The target was the CRISPR system Cms protein Csm2, with the sequence: MRQQRGQQVTVNPDEVKQIVRNANYELLVRQAEVWGVELERQGLRMAQIRRVFGEVKRLTMRWEPIRLRMLRPKLAYIASRAGRGGQMLRDILTPGIDAVFDETSDDAEQQQRFKVLADFFEALLAYFYAAERQGGRGQ

The starting nanobody, numbered sequentially along its chain, was: QVQLVESGGGLVQPGRSLRLSCAASGYILSDDVVAWYRQAPGKQRELVASIFTFGLTIYADSVKGRFTISRDNGKNTVYLQMNSLKPEDTAVYYCNVIDDDYWGQGTQVTVSS

Here is the predicted structure of the unmutated complex.
Amino acid sequence: MRQQRGQQVTVNPDEVKQIVRNANYELLVRQAEVWGVELERQGLRMAQIRRVFGEVKRLTMRWEPIRLRMLRPKLAYIASRAGRGGQMLRDILTPGIDAVFDETSDDAEQQQRFKVLADFFEALLAYFYAAERQGGRGQ
Amino acid sequence: QVQLVESGGGLVQPGRSLRLSCAASGYILSDDVVAWYRQAPGKQRELVASIFTFGLTIYADSVKGRFTISRDNGKNTVYLQMNSLKPEDTAVYYCNVIDDDYWGQGTQVTVSS
């Protein structure tokens, strides 16, 4: 029996906030790989992650902060129906959304933070998809 | 209607270079993550390289330092420059866009003496 899965991959909300608030693209790529692979392993389905990504991508085309705030309850709904993978996706994105708005009311700053969050989610999706193709669930 | 067309494959000797192209019609490649995958006979398809919308690139460990992915937005084309080719790079190479999951038909690369 391999021991490589004896350690649980967990989400550290402070790392998510550091990525978003500080535009830390090195940490962004590193954590997107780790968590994207783990989302696939925990059974998140492609349709579920794409549904959330579609909302994020629409916001990159037209910034509407109220729509981003409303994504928070959508994530809770998805998590309630998608098992551990859905809970993990919520646990990554909820602190990311919060970091867009925390400790700032400046719309330009919030929009810049959202761009980092969107890039992070793009990387998550890319690593999730790569894992799915290399022997994941194939869906 | 969307079409991705790979080109640039062929038979080459070890140590030589090839450049693959992925040209798109009906789709704007700069709006999506574009990836190169490869599949050798009897093996699973594997990620080779990706280029993100924000310009970052990633590579499989087996090709780091030898392969370079790049994008020419004016030509709506993504390239894979493959240097120092080895027999283990022999595969069909596929271009993929992740948002809508489009794939090309592939281009064969054979590295053999």

Nothing was measured at the bench; all structures and effects on binding were computed predictions.

The first design changed isoleucine 58 to valine in CDR2, where the isoleucine lay against target Tyr127. For binding to the target, the mutation was predicted to be neutral, and the starting nanobody remained the incumbent. Val58 only grazed target Val29 and Tyr127, suggesting that close packing here contributed little.

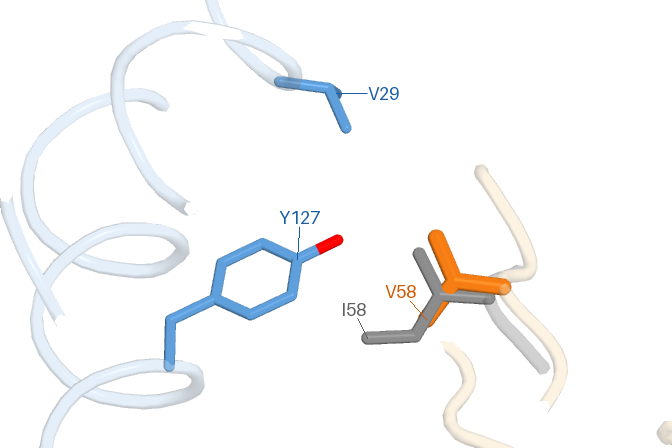
Isoleucine 58 (gray) to valine (orange), with target Val29 and Tyr127 (blue). These views use one predicted model apiece and draw its polar contacts as dashes; the text follows the consensus of the predictions, so the two can differ.

Phenylalanine 54 to arginine replaced a CDR2 ring that touched target Tyr25, Asp119 and Glu122. Predicted affinity stood far above that of the incumbent, and the mutation was kept. Arg54 formed a salt bridge with target Asp119 and lay against Lys115 despite their like charges. Pairing a long, guanidinium-tipped side chain with the carboxylate probably explained the gain, although packing also shifted elsewhere.

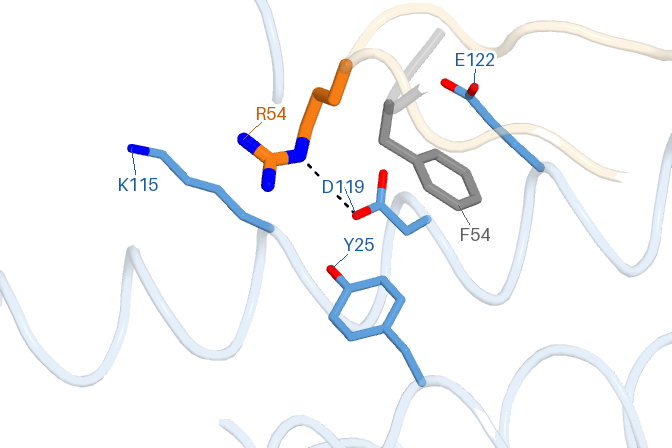
Phenylalanine 54 to arginine, with target Tyr25, Lys115, Asp119 and Glu122.

Threonine 53 to serine altered a CDR2 residue that packed against target Glu122 and hydrogen-bonded to it through both backbone and side chain. This variant's computed binding was on par with the incumbent's, and threonine stayed. Ser53 lost the packing but kept both hydrogen bonds, which apparently mattered more than the methyl group.

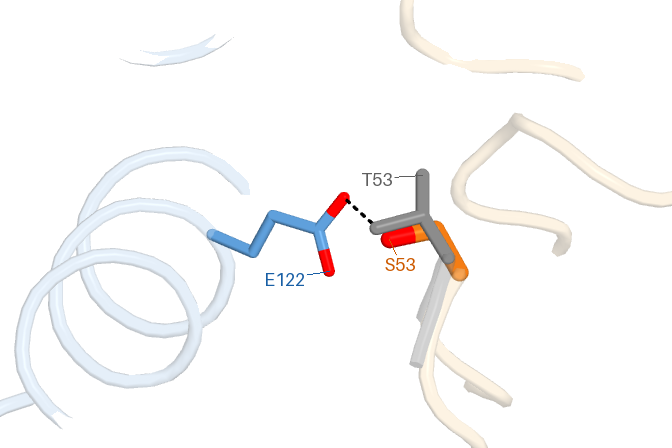
Threonine 53 to serine, with target Glu122.

Leucine 56 to isoleucine reshaped a CDR2 side chain resting on target Tyr25. The predicted effect on binding was detrimental, and the mutation was dropped. Ile56 touched target Tyr25 and Asp119, while binder Asp99 lost contact with target Phe53. These contacts did not clearly explain the decline; branching next to the backbone may have fitted poorly.

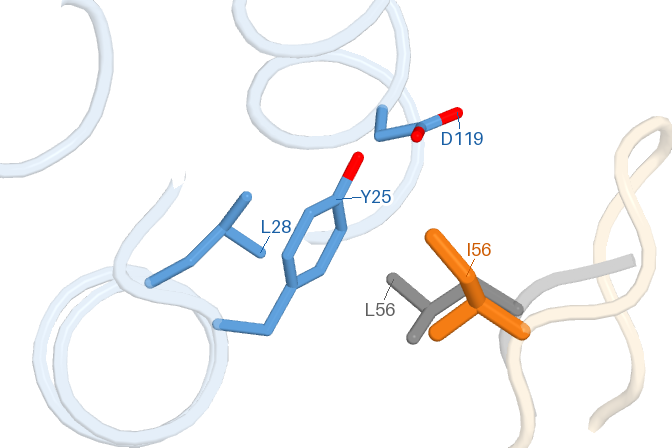
Leucine 56 to isoleucine, with target Tyr25, Leu28 and Asp119.

In CDR3, aspartate 99 to isoleucine replaced a residue that had a salt bridge to target Lys57, a contact with Phe53 and a backbone hydrogen bond to Arg50. Modelled affinity rose above the incumbent's, and this design took its place. Ile99 kept the backbone bond and packed against target Arg50, Phe53 and Leu125, while binder Asp31 took over the bridge to Lys57. This largely nonpolar patch probably suited a hydrocarbon side chain better than a carboxylate.

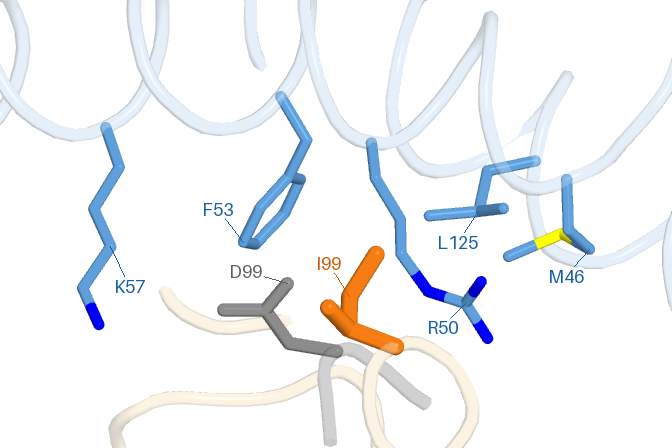
Aspartate 99 to isoleucine, with target Arg50, Phe53, Lys57 and Leu125.

Leucine 56 to phenylalanine returned to a CDR2 residue that by then touched target Tyr25 and Asp119. The variant was predicted to bind more strongly than the incumbent and was carried forward. Phe56 retained both contacts and added target Val29, and binder Phe52 gained a contact with Asp119. The larger, flat ring likely covered this surface more fully than leucine or isoleucine.

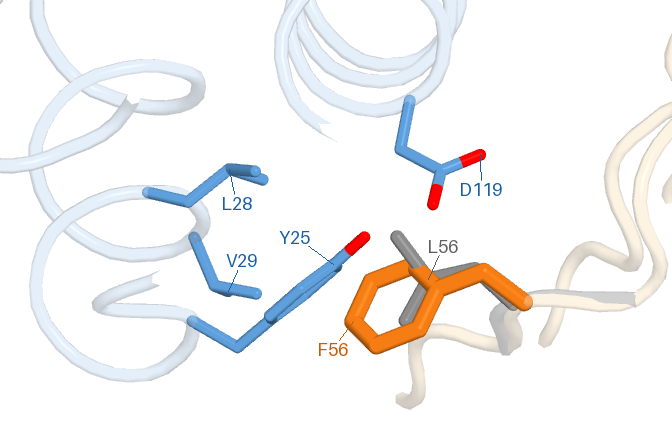
Leucine 56 to phenylalanine, with target Tyr25, Leu28, Val29 and Asp119.

Arginine 54 to lysine exchanged the CDR2 residue that bridged to target Asp119 and touched Thr60 and Lys115. As far as predicted binding went, the mutation was highly detrimental, and arginine stayed. The complex could not be modelled reliably, so no new contacts could be assigned. Positive charge alone seemed insufficient, perhaps because lysine lacks arginine's reach and its broad array of hydrogen-bond donors.

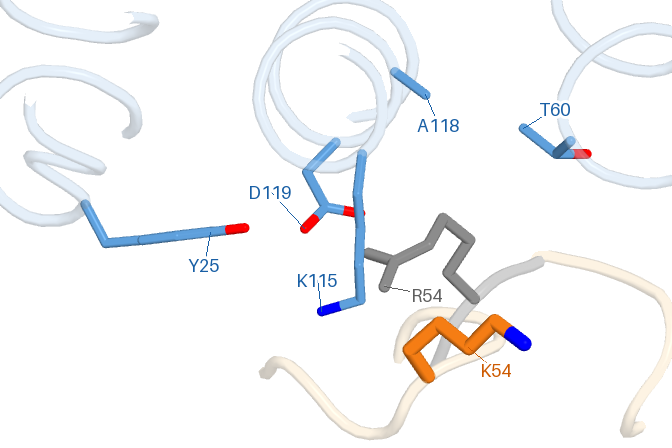
Arginine 54 to lysine, with target Thr60, Lys115 and Asp119.

Isoleucine 98 to aspartate changed a CDR3 residue seated on target Ala126 and Tyr129. Computed affinity fell far below that of the incumbent, which was retained. Asp98 still touched Tyr129 and gained a salt bridge and a backbone hydrogen bond to target Arg133, but left Ala126, and framework contacts were rearranged. The new bonds probably could not repay the lost nonpolar packing and the cost of partly burying a charge.

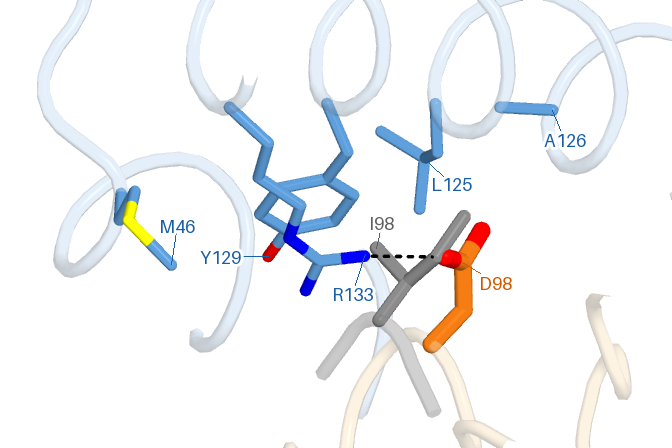
Isoleucine 98 to aspartate, with target Ala126, Tyr129 and Arg133.

Threonine 53 to lysine put a positive charge at the CDR2 position doubly hydrogen-bonded to target Glu122. This design's predicted binding was far weaker than the incumbent's, and it was set aside. Lys53 formed a salt bridge with Glu122 in place of both hydrogen bonds, and binder Asp31 lost its hold on target Lys57. A small hydroxyl-bearing residue appeared to fit where a long one of complementary charge did not.

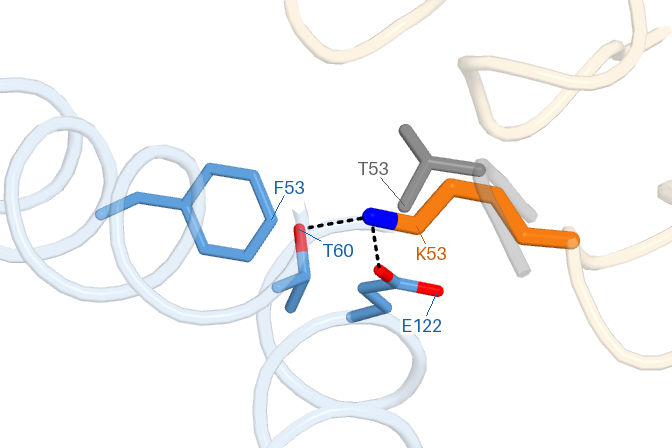
Threonine 53 to lysine, with target Phe53, Thr60 and Glu122.

Asparagine 96 to phenylalanine replaced a CDR3 residue that both touched and hydrogen-bonded to target Tyr129. The mutation was computed to be unfavorable for binding and was not kept. Phe96 preserved only the packing, and binder Gln44 lost its bond to the backbone of target Gln134. Despite new contacts elsewhere, the ring apparently could not substitute for the amide's hydrogen bond.

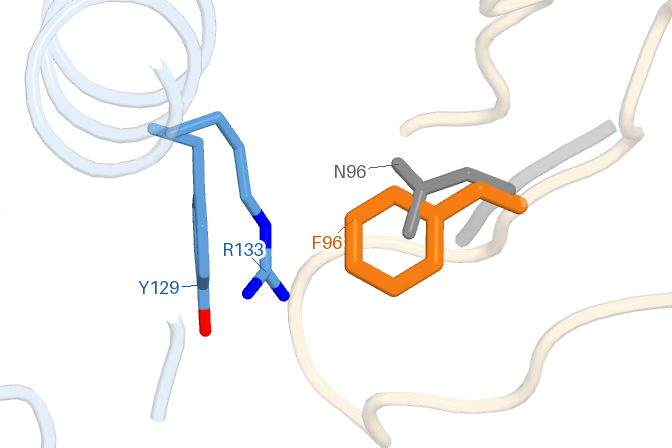
Asparagine 96 to phenylalanine, with target Tyr129 and Arg133.

Arginine 54 to asparagine placed a neutral amide where CDR2 had met target Thr60, Lys115 and Asp119. Expected affinity stood far below the incumbent's, and arginine again stayed. No dependable binding pose emerged. Asparagine, shorter and uncharged, presumably could not reproduce the pairing with Asp119.

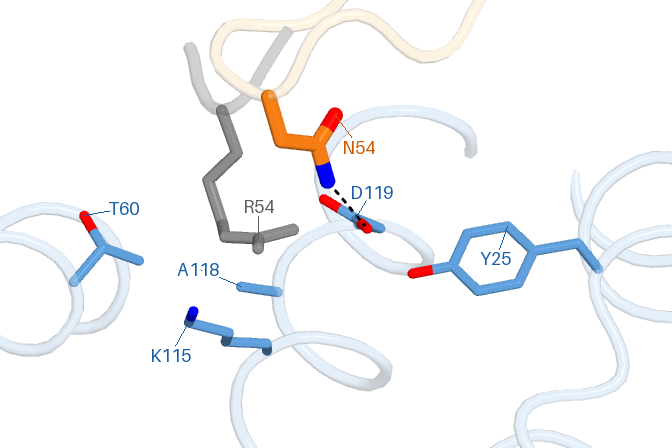
Arginine 54 to asparagine, with target Thr60, Lys115 and Asp119.

In CDR1, aspartate 31 to glycine altered a residue that engaged target Lys57 by packing, a salt bridge and a backbone hydrogen bond. The variant's modelled binding roughly matched that of the incumbent, which stayed in place. Gly31 kept only the backbone bond, implying that this salt bridge added little net stability.

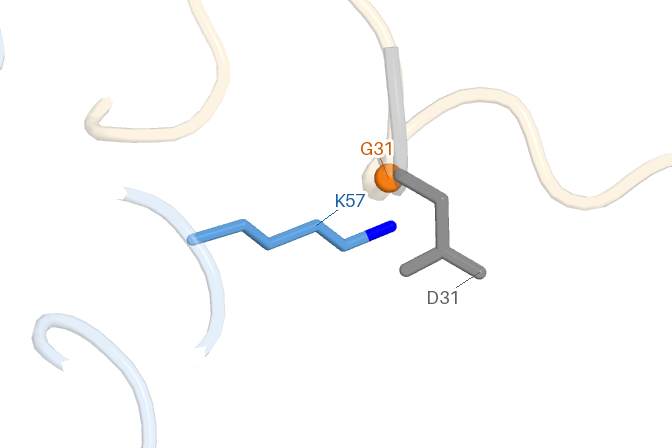
Aspartate 31 to glycine, with target Lys57.

Isoleucine 98 to tryptophan enlarged the CDR3 side chain lying on target Ala126 and Tyr129. For binding, the mutation was predicted to be strongly detrimental, and it was discarded. The nanobody could not be placed with confidence, leaving the cause uncertain, but the indole may have been too bulky for the space against the helix.

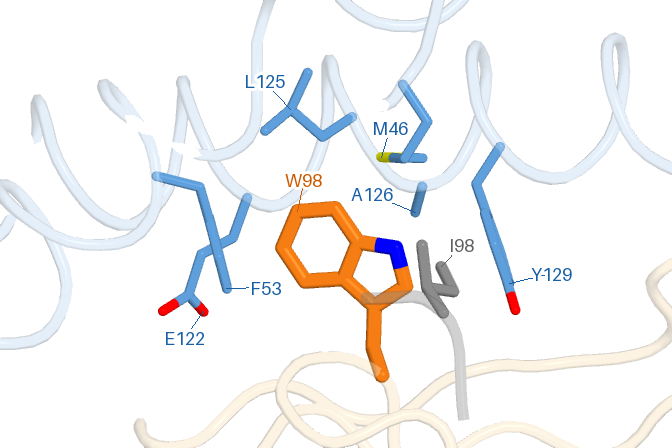
Isoleucine 98 to tryptophan, with target Leu125, Ala126 and Tyr129.

Aspartate 101 to tyrosine replaced a CDR3 residue that formed a salt bridge with target Arg133 and both touched and hydrogen-bonded to Tyr129. Predicted affinity was far below the incumbent's, and aspartate was retained. Tyr101 packed against target Met46, Arg50 and Tyr129 and hydrogen-bonded to Glu132, but the nanobody shifted and its Asp31 parted from target Lys57. The aspartate's polar bonds had probably helped to hold the original orientation.

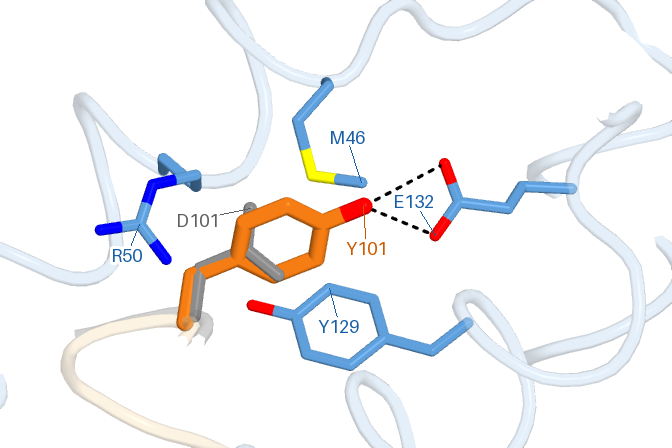
Aspartate 101 to tyrosine, with the previous binder superposed on the new pose beside target Met46, Arg50, Tyr129 and Glu132.

Phenylalanine 52 to tyrosine added a hydroxyl to a CDR2 ring lying across target Asp119, Glu122, Ala123 and Ala126. This variant was computed to bind far more weakly than the incumbent and was not adopted. Tyr52 kept all these contacts except Asp119, while binder Asp31 lost its bridge to target Lys57 and binder Leu47 left target Tyr127. The contacts hardly accounted for so large a drop; the hydroxyl may have been poorly accommodated in a snug site.

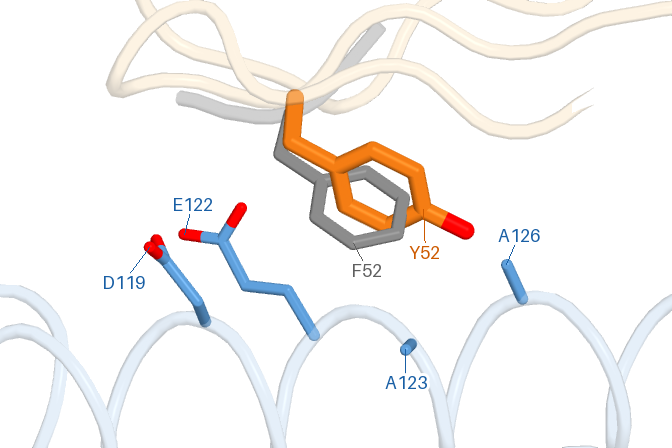
Phenylalanine 52 to tyrosine, with target Asp119, Glu122, Ala123 and Ala126.

The best design combined phenylalanine 54 to arginine, leucine 56 to phenylalanine and aspartate 99 to isoleucine. It was predicted to bind far better than the starting nanobody, and its interface was modelled with confidence.

Its sequence was: QVQLVESGGGLVQPGRSLRLSCAASGYILSDDVVAWYRQAPGKQRELVASIFTRGFTIYADSVKGRFTISRDNGKNTVYLQMNSLKPEDTAVYYCNVIIDDYWGQGTQVTVSS

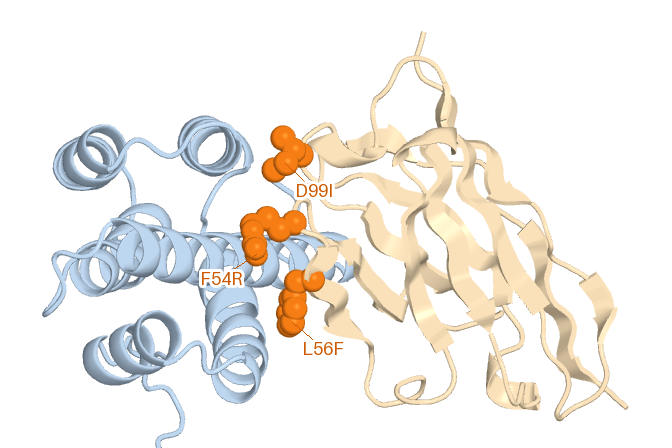
The final complex, with the target in pale blue, the binder in pale orange and the mutated side chains as orange spheres.

Overall, the predictions favored a binder that engaged the Csm2 helices through CDR2 and CDR3, supported by framework contacts. In CDR2, they favored phenylalanine at 52 over target Ala123 and Ala126, threonine or serine at 53 to bond with Glu122, arginine at 54 to pair with Asp119, and phenylalanine at 56 against Tyr25 and Val29. In CDR3, they favored isoleucine at 98 on target Ala126 and Tyr129, isoleucine at 99 on Arg50 and Phe53, asparagine at 96 to bond with Tyr129, and aspartate at 101 to engage Tyr129 and Arg133. Binder positions 31 and 58 tolerated smaller residues.

The predictions disfavored a hydroxyl on the binder's ring at 52, lysine at 53, lysine or asparagine at 54, isoleucine at 56, a negative charge or a bulky ring at 98, and aromatic replacements at 96 and 101. A new salt bridge did not improve predicted binding where it displaced well-fitted packing or hydrogen bonds.